# Replacements in a minibinder against a GGDEF domain-containing protein from Pantoea rodasii

Target sequence: MTSTTLKKINDWYCHEASDAVLISLAGLLRQTCRADDVVSRFGGEEFIVLLPRTSGEDAARTAERIRELISSTTFPYVGGMTVSAGVAALANSAGDRDTMLRRADEALYQAKSAGRNAVIVAGPGSI

Starting 65-residue binder: MSVEEYLALERMRRIKEILESSKGKLSKKEIISLFQKYIEALEYLEKVTGRKYNGNFFILIKAEQ

Backbone model:
């Protein structure tokens, strides 16, 4: 067995550990969601959750439930973790995609700047 | 169940499957585009069934260690 073979085994193990954490996180997100809600992964440690037919207040409560659940859960390999979240309205217009994402990104940035482990709802003027 | 209702529900199911099985391969913009299509199917279903619903929201989530 050469050093290349050992490196290959180590790379495979690290990949499996990362997948296990992300699978666990996705499962927790689905626990807080209704049948029509949609959870999608973006990038390594980012997720987007669609909440159809949900008021801004209820969306904020759902995001807060997600934050709380994750902060109180022990994850494989990493142990404890938190999330920060940005909540925004979804407009049904192709022309608004960049604007909607910008509003959500700004809210997420504010949550991280406020100390992380936090939820921020994009302001009314962002609609 | 009408054919229009069935087709709207089937479109929602297929879109949800794509989004949930993507494993990070879709960009944020692609995901939002699919969210919009999911909502279009839902709005058509509302029109066909006469149901009324509140607005729609999404949450961006970033994991932290």
């Amino acid at each position: 067995m050469t050093s290349t073979t050992l490196k290959k085994i180590n790379d495979w193990y690290c990949h499996e550990a990362s997948d296990a954490v992300l699978i666990s996180l996705a499962g927790l997100l689905r626990q807080t969601c209704r049948a029509d809600d949609v959870v999608s992964r973006f990038g390594g440690e980012e997720f987007i959750v669609l909440l159809p037919r949900t008021s801004g207040e209820d969306a904020a409560r759902t995001a807060e439930r997600i934050r709380e659940l994750i902060s109180s859960t022990t994850f494989p390999y990493v142990g404890g973790m938190t999330v920060s979240a940005g909540v925004a309205a979804l407009a049904n217009s192709a022309g608004d995609r960049d604007t909607m994402l910008r509003r959500a990104d700004e809210a997420l940035y504010q949550a991280k700047s406020a100390g992380r482990n936090a939820v921020i709802v994009a302001g009314p003027g962002s609609i | 169940m009408s054919v229009e209702e069935y087709l709207a529900l089937e479109r929602m199911r297929r879109i949800k499957e794509i989004l949930e099985s993507s494993k990070g391969k879709l960009s944020k913009k692609e995901i939002i585009s699919l969210f919009q299509k999911y909502i279009e199917a839902l709005e058509y279903l509302e029109k066909v069934t006469g149901r009324k619903y509140n607005g729609n929201f999404f949450i961006l989530i970033k994991a932290e260690q």

All structures and binding changes described here are computational predictions rather than measurements.

## 1. I32->F and Y38->H

In simulations of the complex, the I32->F, Y38->H mutant is predicted to bind about as favorably as the starting design, which remains the current lead. Binder F32 keeps target R97 and L101 and trades L90 for I48. Binder H38 still meets target L50 but loses V38 and the hydrogen bond to the D36 backbone. Both helix positions appear to tolerate some variation.

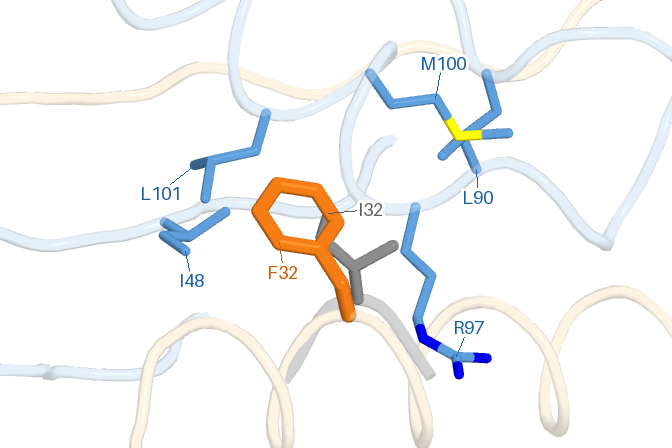
I32->F near target I48, L90, R97 and L101, with the old side chain gray, the new one orange and target residues blue. In every panel, a dashed line is a polar contact in that particular model; the description keeps to bonds found in a majority of the models.

## 2. K29->Y, F58->I and K62->R

Per the model, predicted binding after K29->Y, F58->I and K62->R moves neither up nor down, and the current lead stands. Binder Y29 exchanges a salt bridge to target D98 for a hydrogen bond, while binder R62 gains a salt bridge to target E46. Binder I58 loses target A89, M100 and A104 but retains I48, A88 and L90 and adds L50, so a smaller hydrophobic residue may suffice there.

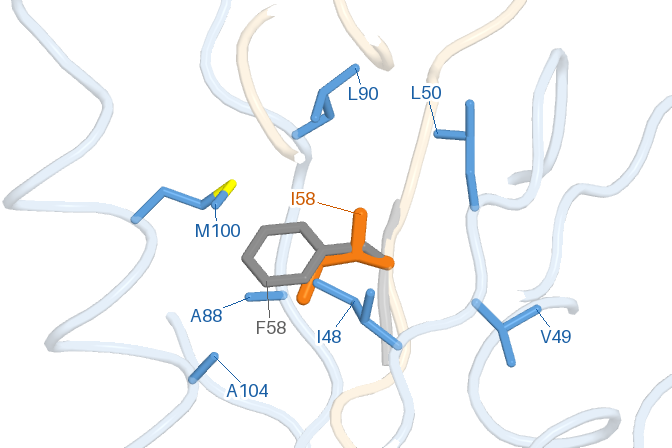
F58->I among target I48, L50, A88, L90, M100 and A104.

## 3. I31->E and Y53->L

With I31->E and Y53->L, the binder is predicted to hold the target less avidly, so neither is retained. Binder E31 hydrogen-bonds to target S40 and touches F42, but gives up the isoleucine's contact with I48. Since binder position 53 hardly engages the target in either form, a charge beside this hydrophobic patch is the likelier cause.

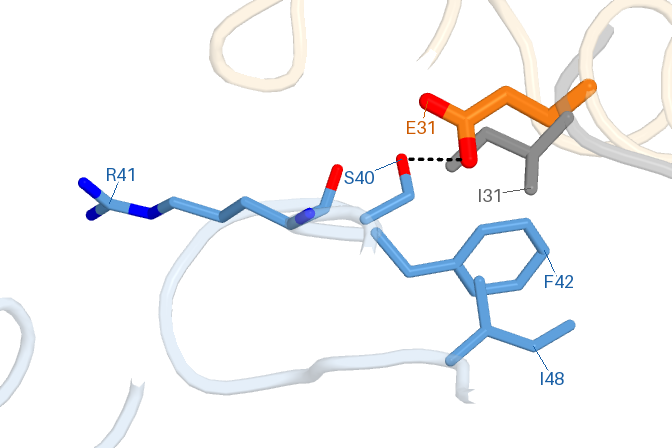
I31->E near target S40, F42 and I48.

## 4. E46->L and K62->E

Following E46->L and K62->E, predicted affinity increases, and this mutant becomes the current lead. Binder L46, in the second helix, rests against target R53, which the glutamate only grazed. On the binder strand, E62 preserves the backbone hydrogen bond to target S84 and forms a salt bridge with K112, despite lying near the like-charged target E46. Either new contact could account for the gain.

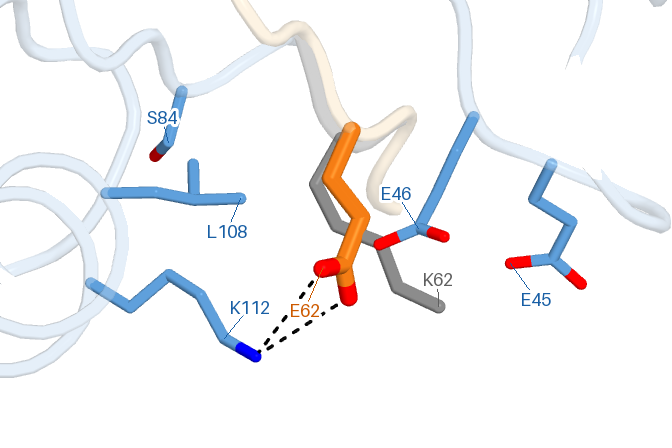
K62->E near target E46, S84, L108 and K112.

## 5. E20->L and E62->D

As a result of E20->L and E62->D, computed affinity is neither gained nor lost, and the current lead is unchanged. Binder D62 reproduces the glutamate's contacts, including the salt bridge to target K112, suggesting that either acid can serve. Binder position 20 is peripheral before and after, with the leucine just brushing target R30.

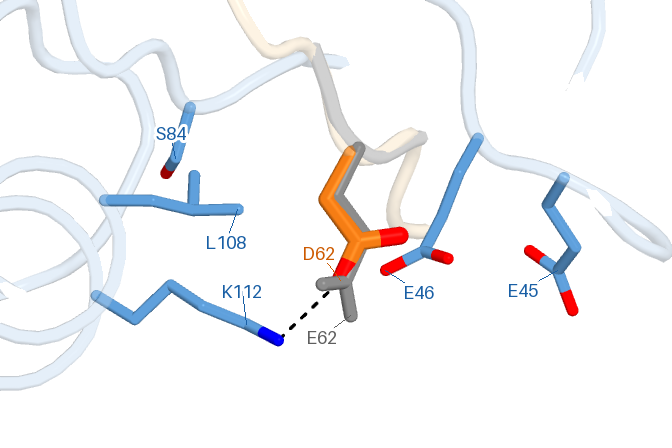
E62->D near target E46, S84, L108 and K112.

## 6. L42->M, F58->S and L60->M

In simulations, the L42->M, F58->S, L60->M mutant is predicted to bind far less favorably than the current lead and is discarded. Both methionines maintain the contacts of the leucines they replace. Binder S58 keeps its backbone hydrogen bond to target A88 but loses the ring's packing against I48, A88, A89, L90, M100 and A104. Emptying this pocket probably drives the decline.

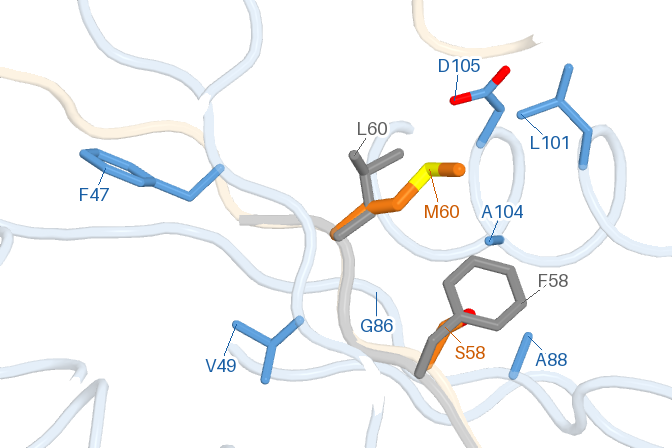
L60->M and F58->S near target G86, A88, A104 and D105.

## 7. E20->R, Y38->I and F57->A

Modelled binding after E20->R, Y38->I and F57->A moves downward, and the current lead stays. Binder A57 still pairs with the target L51 backbone but no longer covers S55, G56, A59, A88 and A89. Binder I38 loses the hydrogen bond to target D36, and binder R20 brings positive charge near target R30. The missing F57 ring is a plausible cause, although all three may contribute.

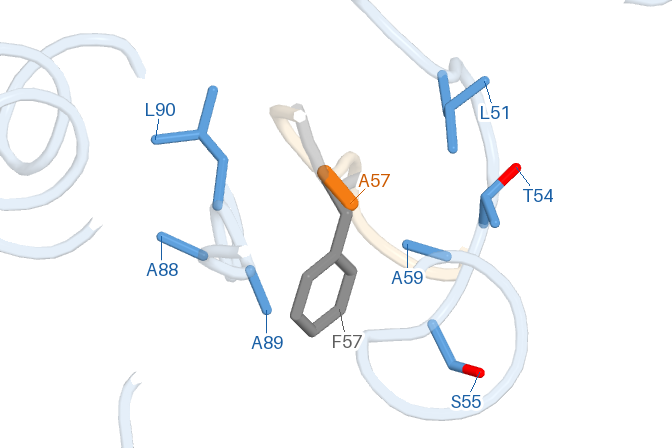
F57->A near target L51, S55, A59, A88 and A89.

## 8. L19->A and E43->S

With L19->A and E43->S, the binder is expected to engage the target more avidly, making this mutant the current lead. Binder A19 gives up side-chain contact with target V38 and S40 but keeps its backbone hydrogen bond to S40. Binder S43 loses a marginal contact with target N92. Meanwhile, binder E20 settles against target V38 and V39 and hydrogen-bonds to the V39 backbone, so the smaller alanine may let the first helix seat differently.

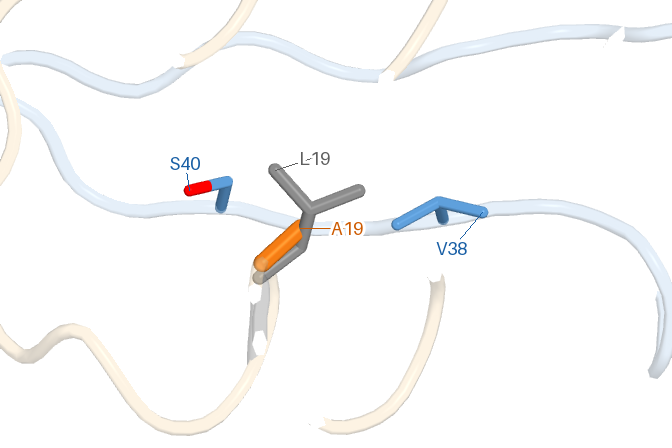
L19->A beside target V38 and S40.

## 9. S27->A and I32->V

After S27->A and I32->V, predicted affinity stays put, as does the current lead. Binder loop position 27 has no stable contact in either form. Binder V32 retains target R97 and L101 and exchanges L90 for F42. Together with the earlier phenylalanine, this suggests that position 32 accepts hydrophobic residues of varied size.

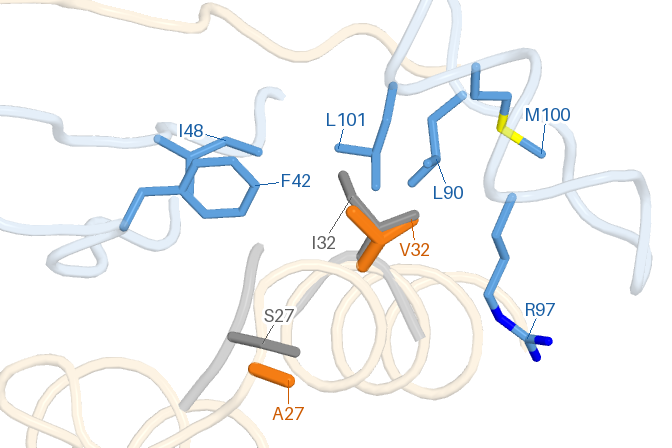
I32->V and S27->A, shown with target F42, L90, R97 and L101.

## 10. E20->R and E64->V

E20->R and E64->V result in a loss of computed affinity and are not carried forward. Binder V64 retains only its backbone pairing with target T82, losing side-chain hydrogen bonds to T82, S84 and N117 and contact with V83 and R116. Binder R20 leaves target V38 and V39 for R30. Lost polar contacts at either position could explain the result.

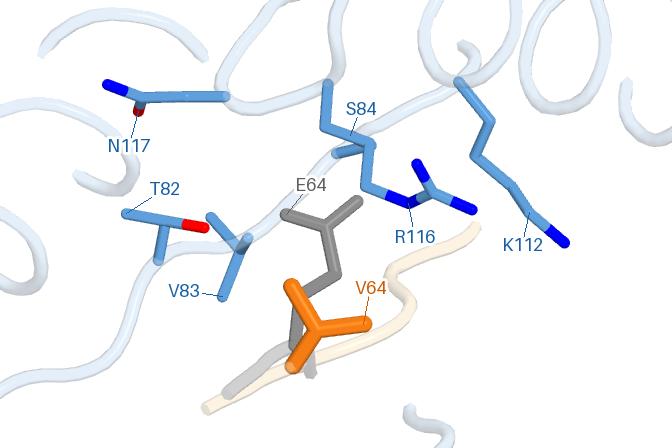
E64->V near target T82, V83, S84, R116 and N117.

## 11. K16->D, E62->N and E64->A

In simulations, the K16->D, E62->N, E64->A mutant is computed to bind much less favorably than the current lead, which is kept. Binder D16 abandons hydrogen bonds to the target A35 and D37 backbones and instead forms a salt bridge with target K8. Neutral binder N62 lacks the salt bridge to target K112, and binder A64 holds only its backbone bond to target T82. These simultaneous losses probably add up, but their shares cannot be separated.

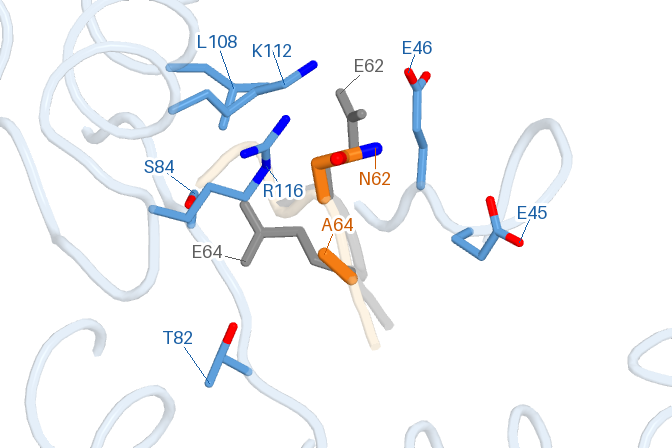
E62->N and E64->A near target T82, S84, K112 and R116.

## 12. F58->K and I59->A

Modelled binding after F58->K and I59->A drops sharply, and both are rejected. Binder K58 hydrogen-bonds to the backbones of target A89 and M100 but loses the ring's hydrophobic contacts. Binder A59 no longer reaches target L51, A63 or V87. Both keep their backbone pairing, which suggests that strand hydrogen bonds cannot make up for lost nonpolar packing.

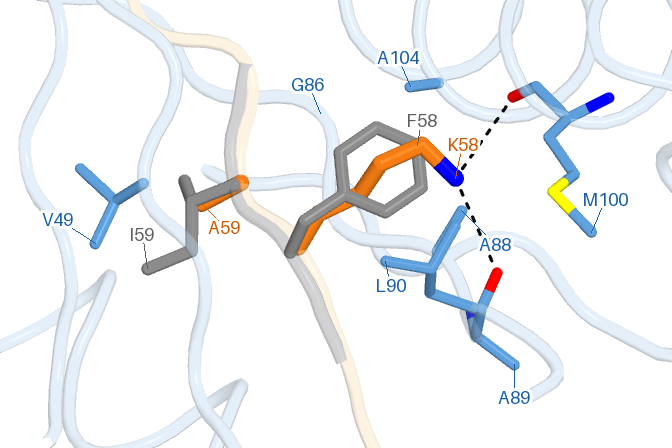
F58->K and I59->A near target V49, A88, A89, L90 and M100.

## 13. F35->Y and Q65->F

With F35->Y and Q65->F, the binder is predicted to bind much as before, leaving the current lead in place. Binder Y35 keeps the ring's contacts and adds hydrogen bonds to target V38, S40 and I48. Terminal binder F65 extends beyond target V78 to V21, E45 and M81. The added contacts do not explain the flat outcome, though the cost of burying a hydroxyl may offset them.

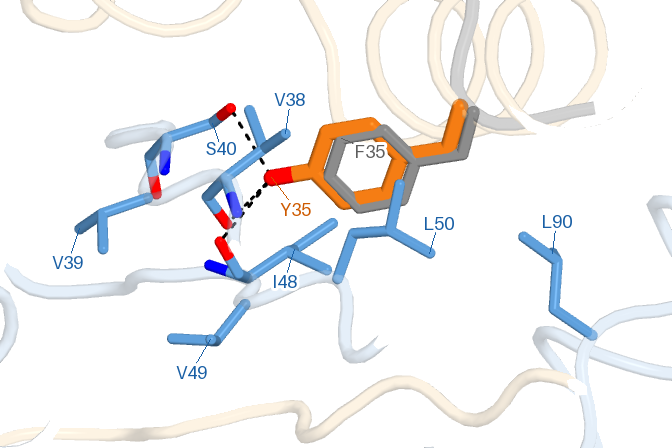
F35->Y among target V38, S40, I48, V49 and L50.

## 14. Y38->A and L46->N

In the event of Y38->A and L46->N, affinity is expected to decrease, so the current lead is retained. Binder A38 loses the hydrogen bond to the target D36 backbone and contact with V38 and P52, and scarcely reaches L50. Binder N46 swaps packing against target R53 for a hydrogen bond. Reduced nonpolar coverage at either site may be responsible.

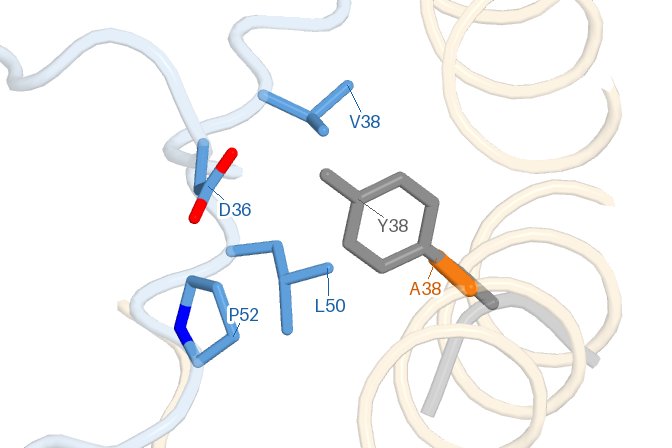
Y38->A near target D36, V38, L50 and P52.

## 15. Q36->E and L60->I

Q36->E and L60->I bring neither gain nor loss of computed affinity, and neither is adopted. Binder E36 replaces hydrogen bonds to target A91, S93 and R97 with a salt bridge to R97. Binder I60 keeps target I48 and A104, loses D105 and L108, and gains F42. These appear to be roughly even exchanges.

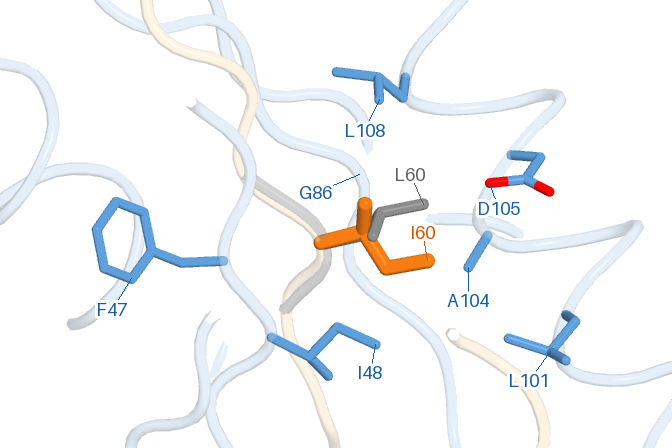
L60->I near target I48, G86, A104, D105 and L108.

## 16. Q36->F, Y53->S and E64->Q

In simulations, the Q36->F, Y53->S, E64->Q mutant is predicted to bind more favorably and becomes the current lead. Binder F36 trades hydrogen bonds for broad contact with target L90, A91, S93, A94, R97 and M100. Binder Q64 keeps hydrogen bonds to target T82 and S84 but loses the one to N117, while binder position 53 remains unengaged. The new aromatic packing is the likeliest source of the gain, although it is not tested alone.

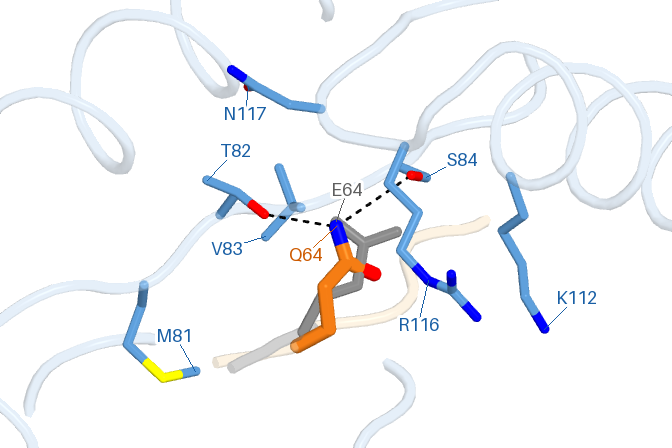
E64->Q near target T82, S84, R116 and N117.

## Final design and target preferences

The best design carries L19->A, Q36->F, E43->S, E46->L, Y53->S, K62->E and E64->Q. It is predicted to bind far better than the starting design, with a confidently modelled interface.

Final binder sequence: MSVEEYLALERMRRIKEIAESSKGKLSKKEIISLFFKYIEALSYLLKVTGRKSNGNFFILIEAQQ

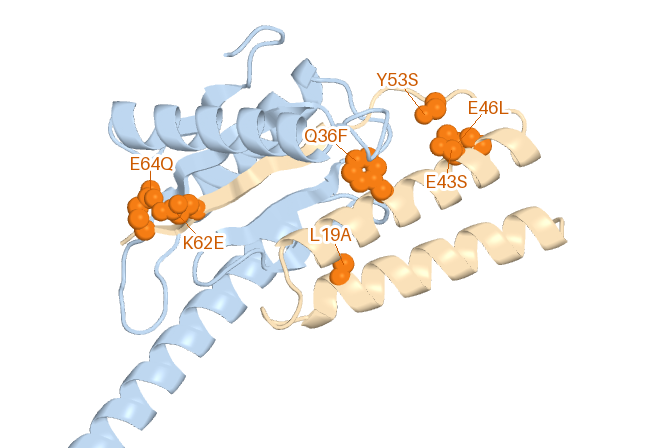
The whole final complex, with the target pale blue, the binder pale orange and side chains that differ from the start as orange spheres.

The predictions favor a binder strand, residues 57 to 64, that pairs with target strands on both sides and has a hydrophobic run from F57 to I61. Binder position 58, facing target I48, A88 and L90, appears to need a nonpolar side chain such as phenylalanine or isoleucine. Toward the strand's end, the favored designs have an acid at 62 to meet target K112, and glutamate or glutamine at 64 to hydrogen-bond with target T82 and S84.

In the binder's second helix, the predictions favor hydrophobic residues at 31 and 32, aromatic rings at 35, 36 and 38, and leucine at 46 against target R53. In the first helix, they favor alanine at 19, with K16 and E20 bonding to the target backbone.

Replacements to avoid, each seen only alongside others, are serine or lysine at binder position 58, alanine at 38, 57 or 59, valine or alanine at 64, an acid at 16 or 31, and arginine at 20.